# Designing a nanobody against a Rhizopogon ricin B lectin domain

The target is a ricin B lectin domain-containing protein from the fungus Rhizopogon, and the sequence here may be just one domain of it. The binding site spans strands and loops, mixing acidic side chains with hydrophobic ones.

Target sequence: MSAFPSSGVYAIKFVKLGCYAAIPKGENILEGLYRTMEPVAIKWELKYVDESTDERVCTLTDIDSEDCLGVASVQSNMPVQRMSPTQEWKLKRTDEGFAIYQVANDITYAWSLSQAGEPVLISESMPLQSWAFE

Starting nanobody (VHH): QVQLVESGGGLVQPGGSLRLSCAASGITLSNNTVGWYRQAPGKQRELVARSANGGYSIYADSVKGRFTISRDNDKSTVYLQMNSLKPEDTAVYYCNIRIFFEEEIYQEESWGQGTQVTVSS

Co-folded model of the target and the binder:
Amino acid sequence: MSAFPSSGVYAIKFVKLGCYAAIPKGENILEGLYRTMEPVAIKWELKYVDESTDERVCTLTDIDSEDCLGVASVQSNMPVQRMSPTQEWKLKRTDEGFAIYQVANDITYAWSLSQAGEPVLISESMPLQSWAFE
Amino acid sequence: QVQLVESGGGLVQPGGSLRLSCAASGITLSNNTVGWYRQAPGKQRELVARSANGGYSIYADSVKGRFTISRDNDKSTVYLQMNSLKPEDTAVYYCNIRIFFEEEIYQEESWGQGTQVTVSS
């Protein structure tokens, strides 16, 4: 069982396919890309909102800009993208890493990727997909 | 060897329409990402539109509602329908494909040589 990552700067890997959450330069939507592509935003600063509780609430911010990752609305099939103002994400352990999600109306909407080259969407589908902070 | 050949560019008056085509050889479009980029003189190349394999399309804000990307996987051809053209759409338009190699855990890009679009009175 993996320890929660500390606040810091990470690449975020989709465990199933080994691709990374990234945004090509000049674009806004988070996609699953292999590390060999450049130039991309691929390093994200994880910052916990409150480390005094077991609730792992954080923000994810591009290290080269002020833009944070978020969604335009919390519903299925919305792409994760650059957003302002800052949005919060929750982390939950999975068997192989962490789910990254938001909650609306008691429904969990977690990062979901179907293939490399597709947008990272939020989805209420199960099982939760695993992401690794590297 | 992957080759991409664009066509359909030209001179058009403001408010007019053009349809760009990109014929791909040496690769199928299925399971790959295809797109159109443009570059005006003195500017960086910018995304115009991208079509992901699952049908999700991404558009630059400046072209939303005016441009439509489509693909015909059977003919290995990518299209860009451009309506309500403006002088600021003047650029060389490039077709792009991202090719994903899941077992080797990498992707690479292939680019066409470009087609000129000029929007002028």
């Amino acid at each position: 069982m993996s320890a929660f990552p500390s606040s810091g700067v990470y690449a975020i890997k989709f465990v199933k396919l080994g691709c990374y959450a990234a945004i090509p330069k000049g674009e806004n939507i988070l996609e699953g890309l292999y590390r060999t592509m450049e130039p991309v935003a691929i390093k994200w600063e994880l910052k916990y909102v409150d480390e005094s509780t077991d609730e792992r609430v954080c923000t994810l911010t591009d290290i080269d800009s002020e833009d944070c990752l978020g969604v335009a609305s919390v519903q299925s099939n919305m792409p994760v993208q650059r957003m302002s103002p800052t949005q919060e994400w929750k982390l939950k352990r999975t068997d192989e890493g962490f789910a990254i999600y938001q909650v609306a109306n008691d429904i969990t909407y977690a990062w979901s990727l179907s293939q490399a080259g597709e947008p990272v969407l939020i989805s209420e589908s199960m099982p939760l997909q695993s992401w690794a902070f590297e | 060897q992957v080759q991409l050949v664009e066509s359909g560019g030209g001179l058009v008056q403001p408010g007019g329409s053009l349809r760009l085509s990109c014929a791909a050889s040496g690769i199928t479009l299925s399971n790959n990402t295809v797109g159109w980029y443009r570059q005006a003189p003195g500017k960086q190349r910018e995304l115009v539109a991208r079509s992901a394999n699952g049908g999700y399309s991404i558009y630059a804000d400046s072209v939303k509602g005016r441009f439509t990307i489509s693909r015909d996987n059977d003919k290995s051809t990518v299209y860009l329908q451009m309506n309500s053209l403006k002088p600021e759409d003047t650029a060389v338009y490039y077709c792009n494909i991202r090719i994903f190699f899941e077992e080797e855990i990498y992707q690479e890009e292939s680019w066409g040589q470009g087609t000129q679009v000029t929007v002028s009175s």

Numbering is sequential along each chain, rather than following an antibody scheme. All structures and binding changes are computed, not measured. Each candidate is built on and compared with the best design so far, which I call the template.

## N53I and F100I

The nanobody's N53, in CDR2, makes a backbone hydrogen bond to target E118, while F100, in CDR3, rests against target L33, Y34, A116 and G117. With both replaced by isoleucine, predicted engagement of the target wanes sharply.

I53 keeps the backbone bond, but I100 reaches only A116. The lost ring is the likelier culprit, though this pair cannot separate the substitutions.

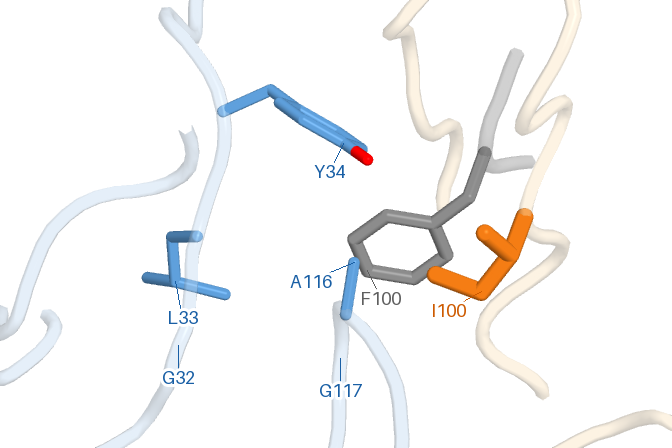
F100I beside target L33, Y34, A116 and G117, with the old side chain gray, the new one orange and target residues blue. Throughout, dashed lines are the polar contacts of just the one model drawn; some don't hold up in repeat predictions, and the text doesn't count them.

## R98I

R98, in CDR3, forms a salt bridge with target E31 and touches M37. R98I likely makes the nanobody a much looser binder than the template.

The candidate has no reliably predicted pose. Isoleucine cannot pair with a carboxylate, which probably accounts for part of the loss.

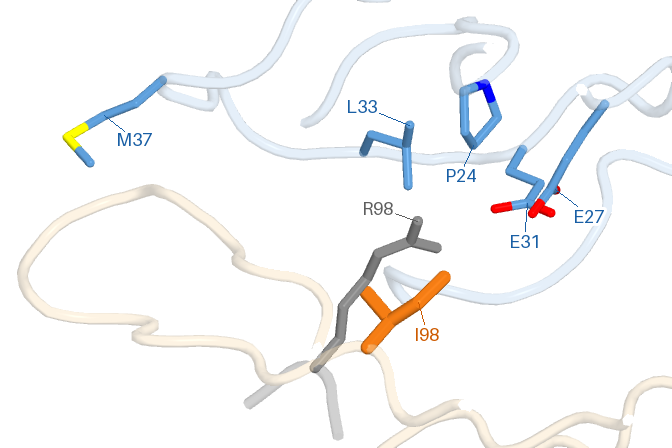
R98I near target E27, E31 and M37.

## E102V and I105M

In CDR3, E102 only grazes target Y34, while I105 packs against it. If both substitutions are applied, binding is predicted to go up, and this candidate becomes the template.

V102 brushes target L17, Y34 and A116, and M105 stays on Y34, although framework Y37 loses its hydrogen bond to target E27. Removing a charge beside hydrophobic residues could help, as could methionine's flexibility, but neither can be credited alone.

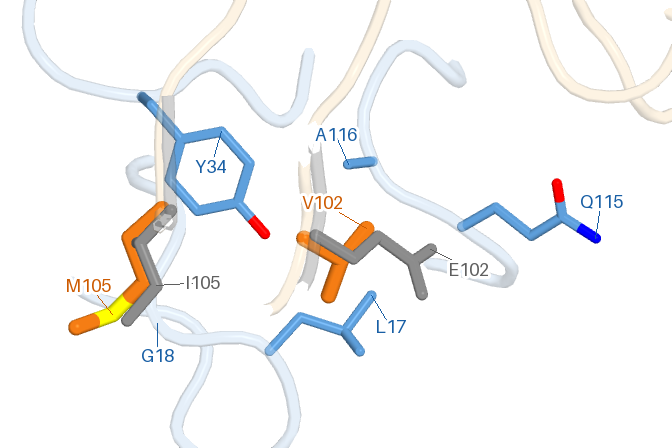
E102V and I105M beside target L17, G18, Y34 and A116.

## T33L and G54K

T33, in CDR1, lightly touches target G117, and G54, in CDR2, makes a backbone hydrogen bond to target E118. For binding, the pair is predicted to be detrimental.

L33 packs against G117, and the nanobody's Y37 and R98 gain polar contacts with target E27. However, K54 finds no stable partner and N53 also loses its bond to E118, so disturbing CDR2 may outweigh those gains.

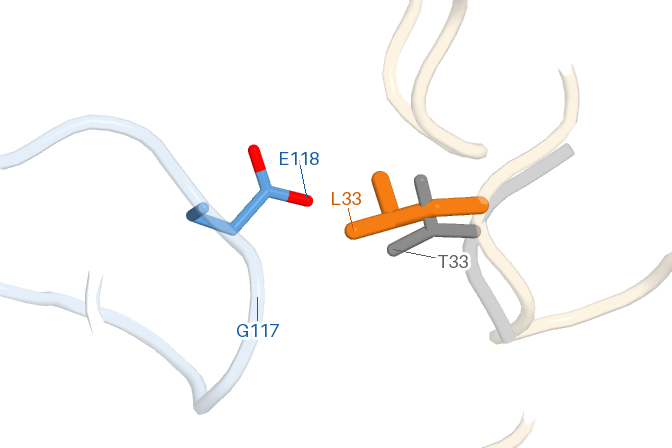
T33L near target G117 and E118.

## R98A

This substitution trims R98, the partner of target E31, to a methyl group. Modelled engagement of the target weakens.

A98 makes no lasting contact, and the nanobody's Q107 stops packing against target Y34. Both uncharged replacements fare worse than arginine, suggesting that the salt bridge matters.

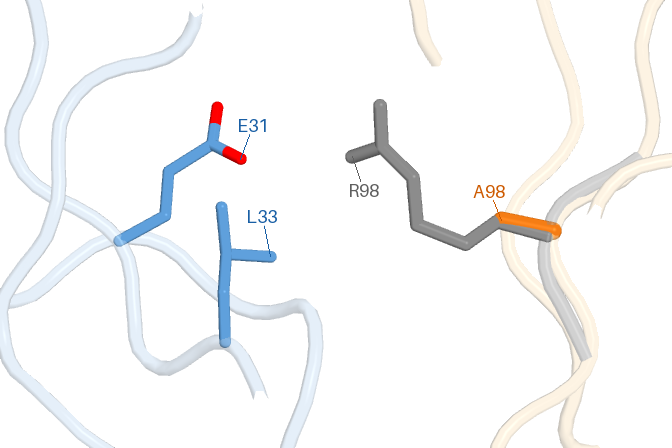
R98A near target E31 and L33.

## F100L and M105G

F100 covers target L33, Y34, A116 and G117, and M105 lies against Y34. Together, these substitutions likely loosen binding a great deal.

L100 retains only A116, and G105 merely skims Y34 and R35. CDR2's Y56 picks up target L121, apparently too little to offset the packing lost across CDR3.

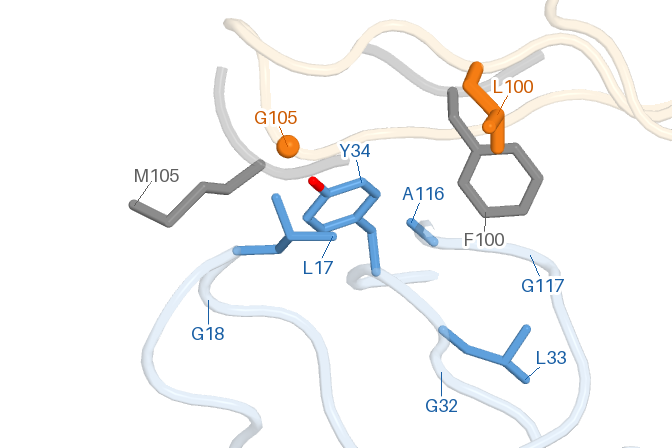
F100L and M105G beside target L33, Y34, A116 and G117.

## N53A

In the template, N53 hydrogen-bonds to target Q115 and, through its backbone, to E118. If it becomes alanine, binding is expected to stay about flat, so the template stands.

A53 gives up Q115 but keeps E118. A backbone bond needs no particular side chain, which probably explains the tolerance.

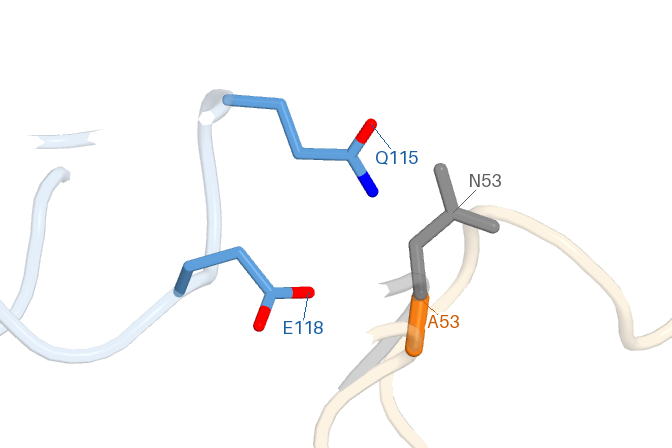
N53A beside target Q115 and E118.

## Y56I

Y56, in CDR2, leans on target P119. For predicted binding, Y56I is roughly neutral and is not carried forward.

I56 settles against target L121 instead, so one hydrophobic contact seems to stand in for another.

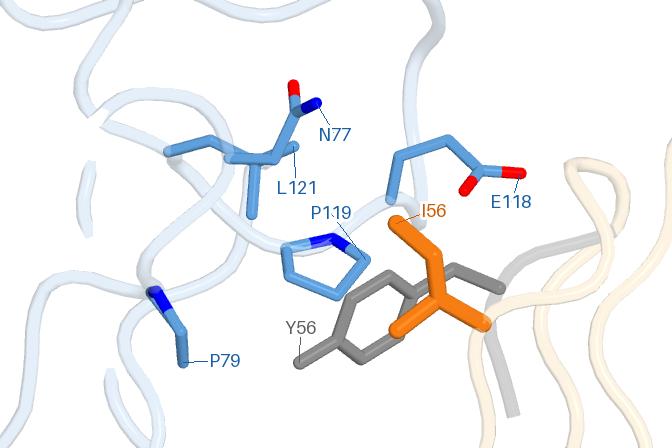
Y56I near target P79, P119 and L121.

## R50D

R50, in CDR2, forms salt bridges with target E27 and E31. Computed engagement by the R50D candidate falls steeply.

No dependable pose emerges. Aspartate would put a negative charge beside those glutamates, presumably turning attraction into repulsion.

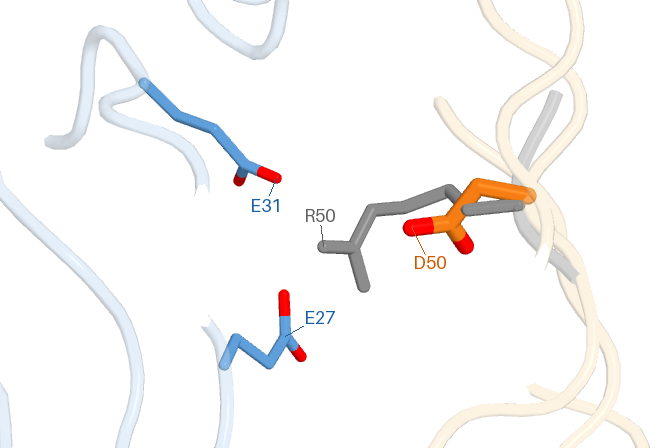
R50D laid onto the template's pose, beside target E27 and E31.

## G54S

G54 holds target E118 through its backbone alone. G54S likely gives a tighter binder, and it joins the template.

S54 keeps the backbone bond and adds a side-chain hydrogen bond to E118. Its small hydroxyl appears to reach the glutamate without displacing the loop.

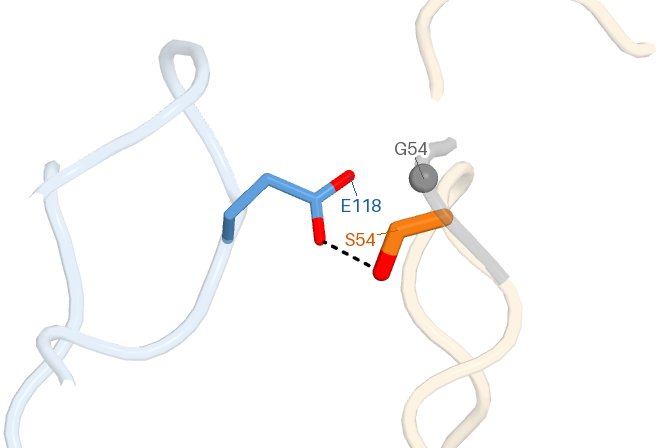
G54S beside target E118.

## A52R and S54K

In CDR2, A52 packs against target E118 and S54 hydrogen-bonds to it. With both substitutions applied, binding is predicted to go down.

R52 hydrogen-bonds to target Q115 and the A116 backbone, and lies along G117 and E118, but K54 again has no consistent contact. Losing the serine's bonds may be the cost, and a nearby glutamate evidently does not guarantee lysine a salt bridge.

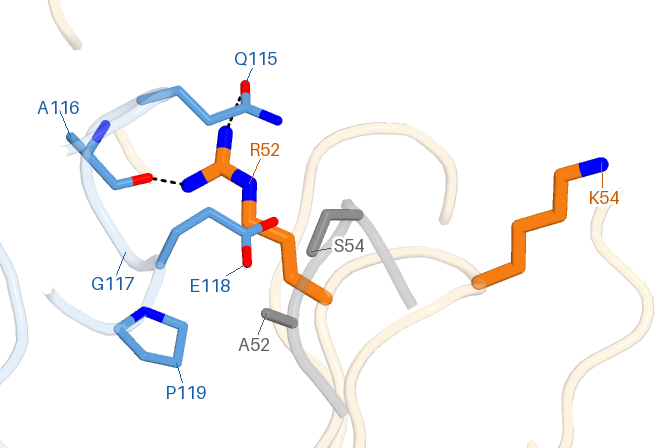
A52R and S54K beside target Q115, A116, G117 and E118.

## A52V and S54Y

The same E118 contacts, packing from A52 and hydrogen bonds from S54, now fall to valine and tyrosine. The pair is computed to be detrimental to binding.

V52 shifts to target P119, Y54 packs against E118 without bonding to it, and N53 loses its backbone bond. Extra bulk at either position may push the loop out of hydrogen-bonding range.

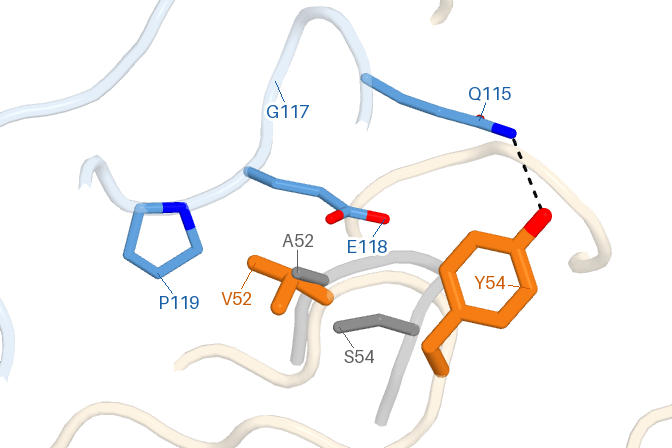
A52V and S54Y beside target E118 and P119.

## R50K

Lysine keeps the positive charge with which R50 pairs with target E27 and E31. Predicted engagement intensifies, and this candidate becomes the template.

K50 makes the same salt bridges, so the contacts do not explain the gain. Alongside R50D, the result suggests that this position needs positive charge rather than arginine specifically.

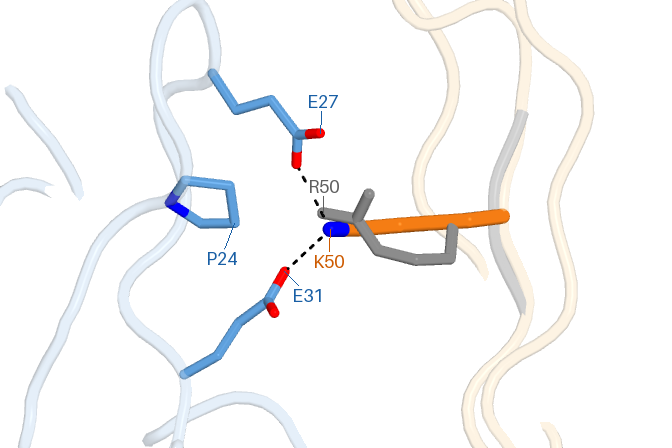
R50K beside target E27 and E31.

## F100I

F100 still spans target L33, Y34, A116 and G117, and this time it changes alone. F100I likely makes the nanobody a far looser binder.

I100 holds only Y34 and A116, and A52 comes away from target E118. The nanobody's R98 and Q107 gain contact with target L33, and R98 bonds to the G117 backbone, without making up the loss. A broad, flat ring seems to fill this patch better than a branched chain.

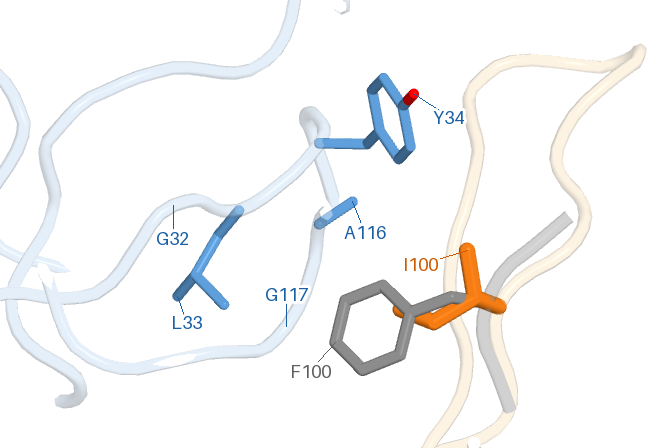
F100I beside target L33, Y34, A116 and G117.

## Y106F

Y106, in CDR3, has only glancing contact with target Y34. If its hydroxyl is removed, predicted binding stays about level, and the template keeps tyrosine.

F106 is just as peripheral, so the hydroxyl probably contributes little.

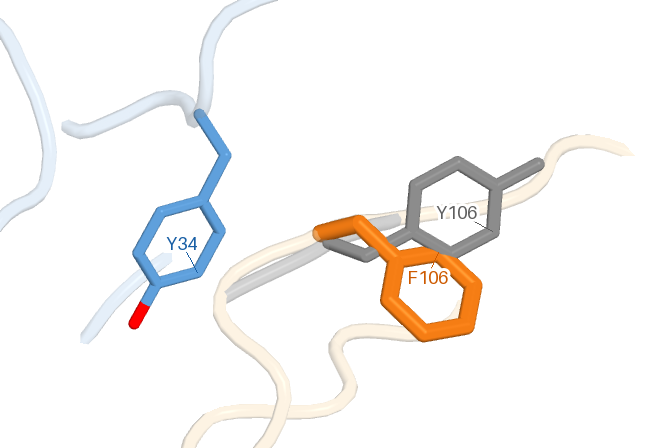
Y106F near target Y34.

## What this target wants from a binder

The best design carries R50K, G54S, E102V and I105M. It has a confidently modelled interface and is predicted to bind far better than the starting nanobody.

Final sequence: QVQLVESGGGLVQPGGSLRLSCAASGITLSNNTVGWYRQAPGKQRELVAKSANSGYSIYADSVKGRFTISRDNDKSTVYLQMNSLKPEDTAVYYCNIRIFFVEEMYQEESWGQGTQVTVSS

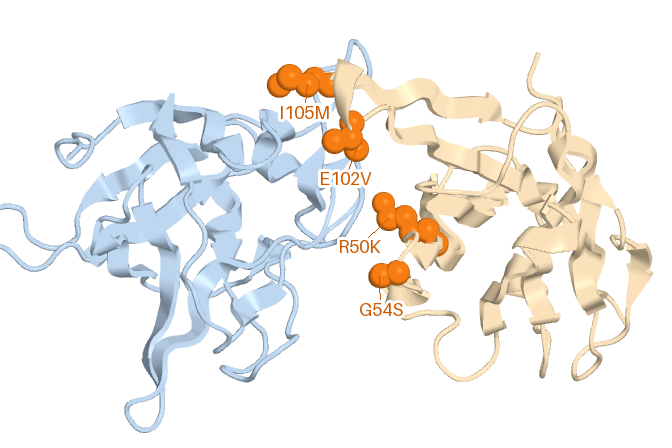
The final complex, with the target pale blue, the nanobody pale orange and the substituted side chains as orange spheres.

The predictions favor positive charge facing target E27 and E31, with lysine at nanobody position 50 and arginine at 98. They favor phenylalanine at 100, across target L33, Y34, A116 and G117, and the V102 and M105 pair near Y34. Against target E118, they prefer a compact CDR2 with serine at 54 and its backbone hydrogen bonds intact. Positions 53, 56 and 106 tolerate alanine, isoleucine and phenylalanine, respectively.

They argue against an acid at 50, an uncharged residue at 98 and a branched aliphatic residue at 100. Bulk at 52 and 54 also looks unfavorable, although that evidence comes only from paired substitutions.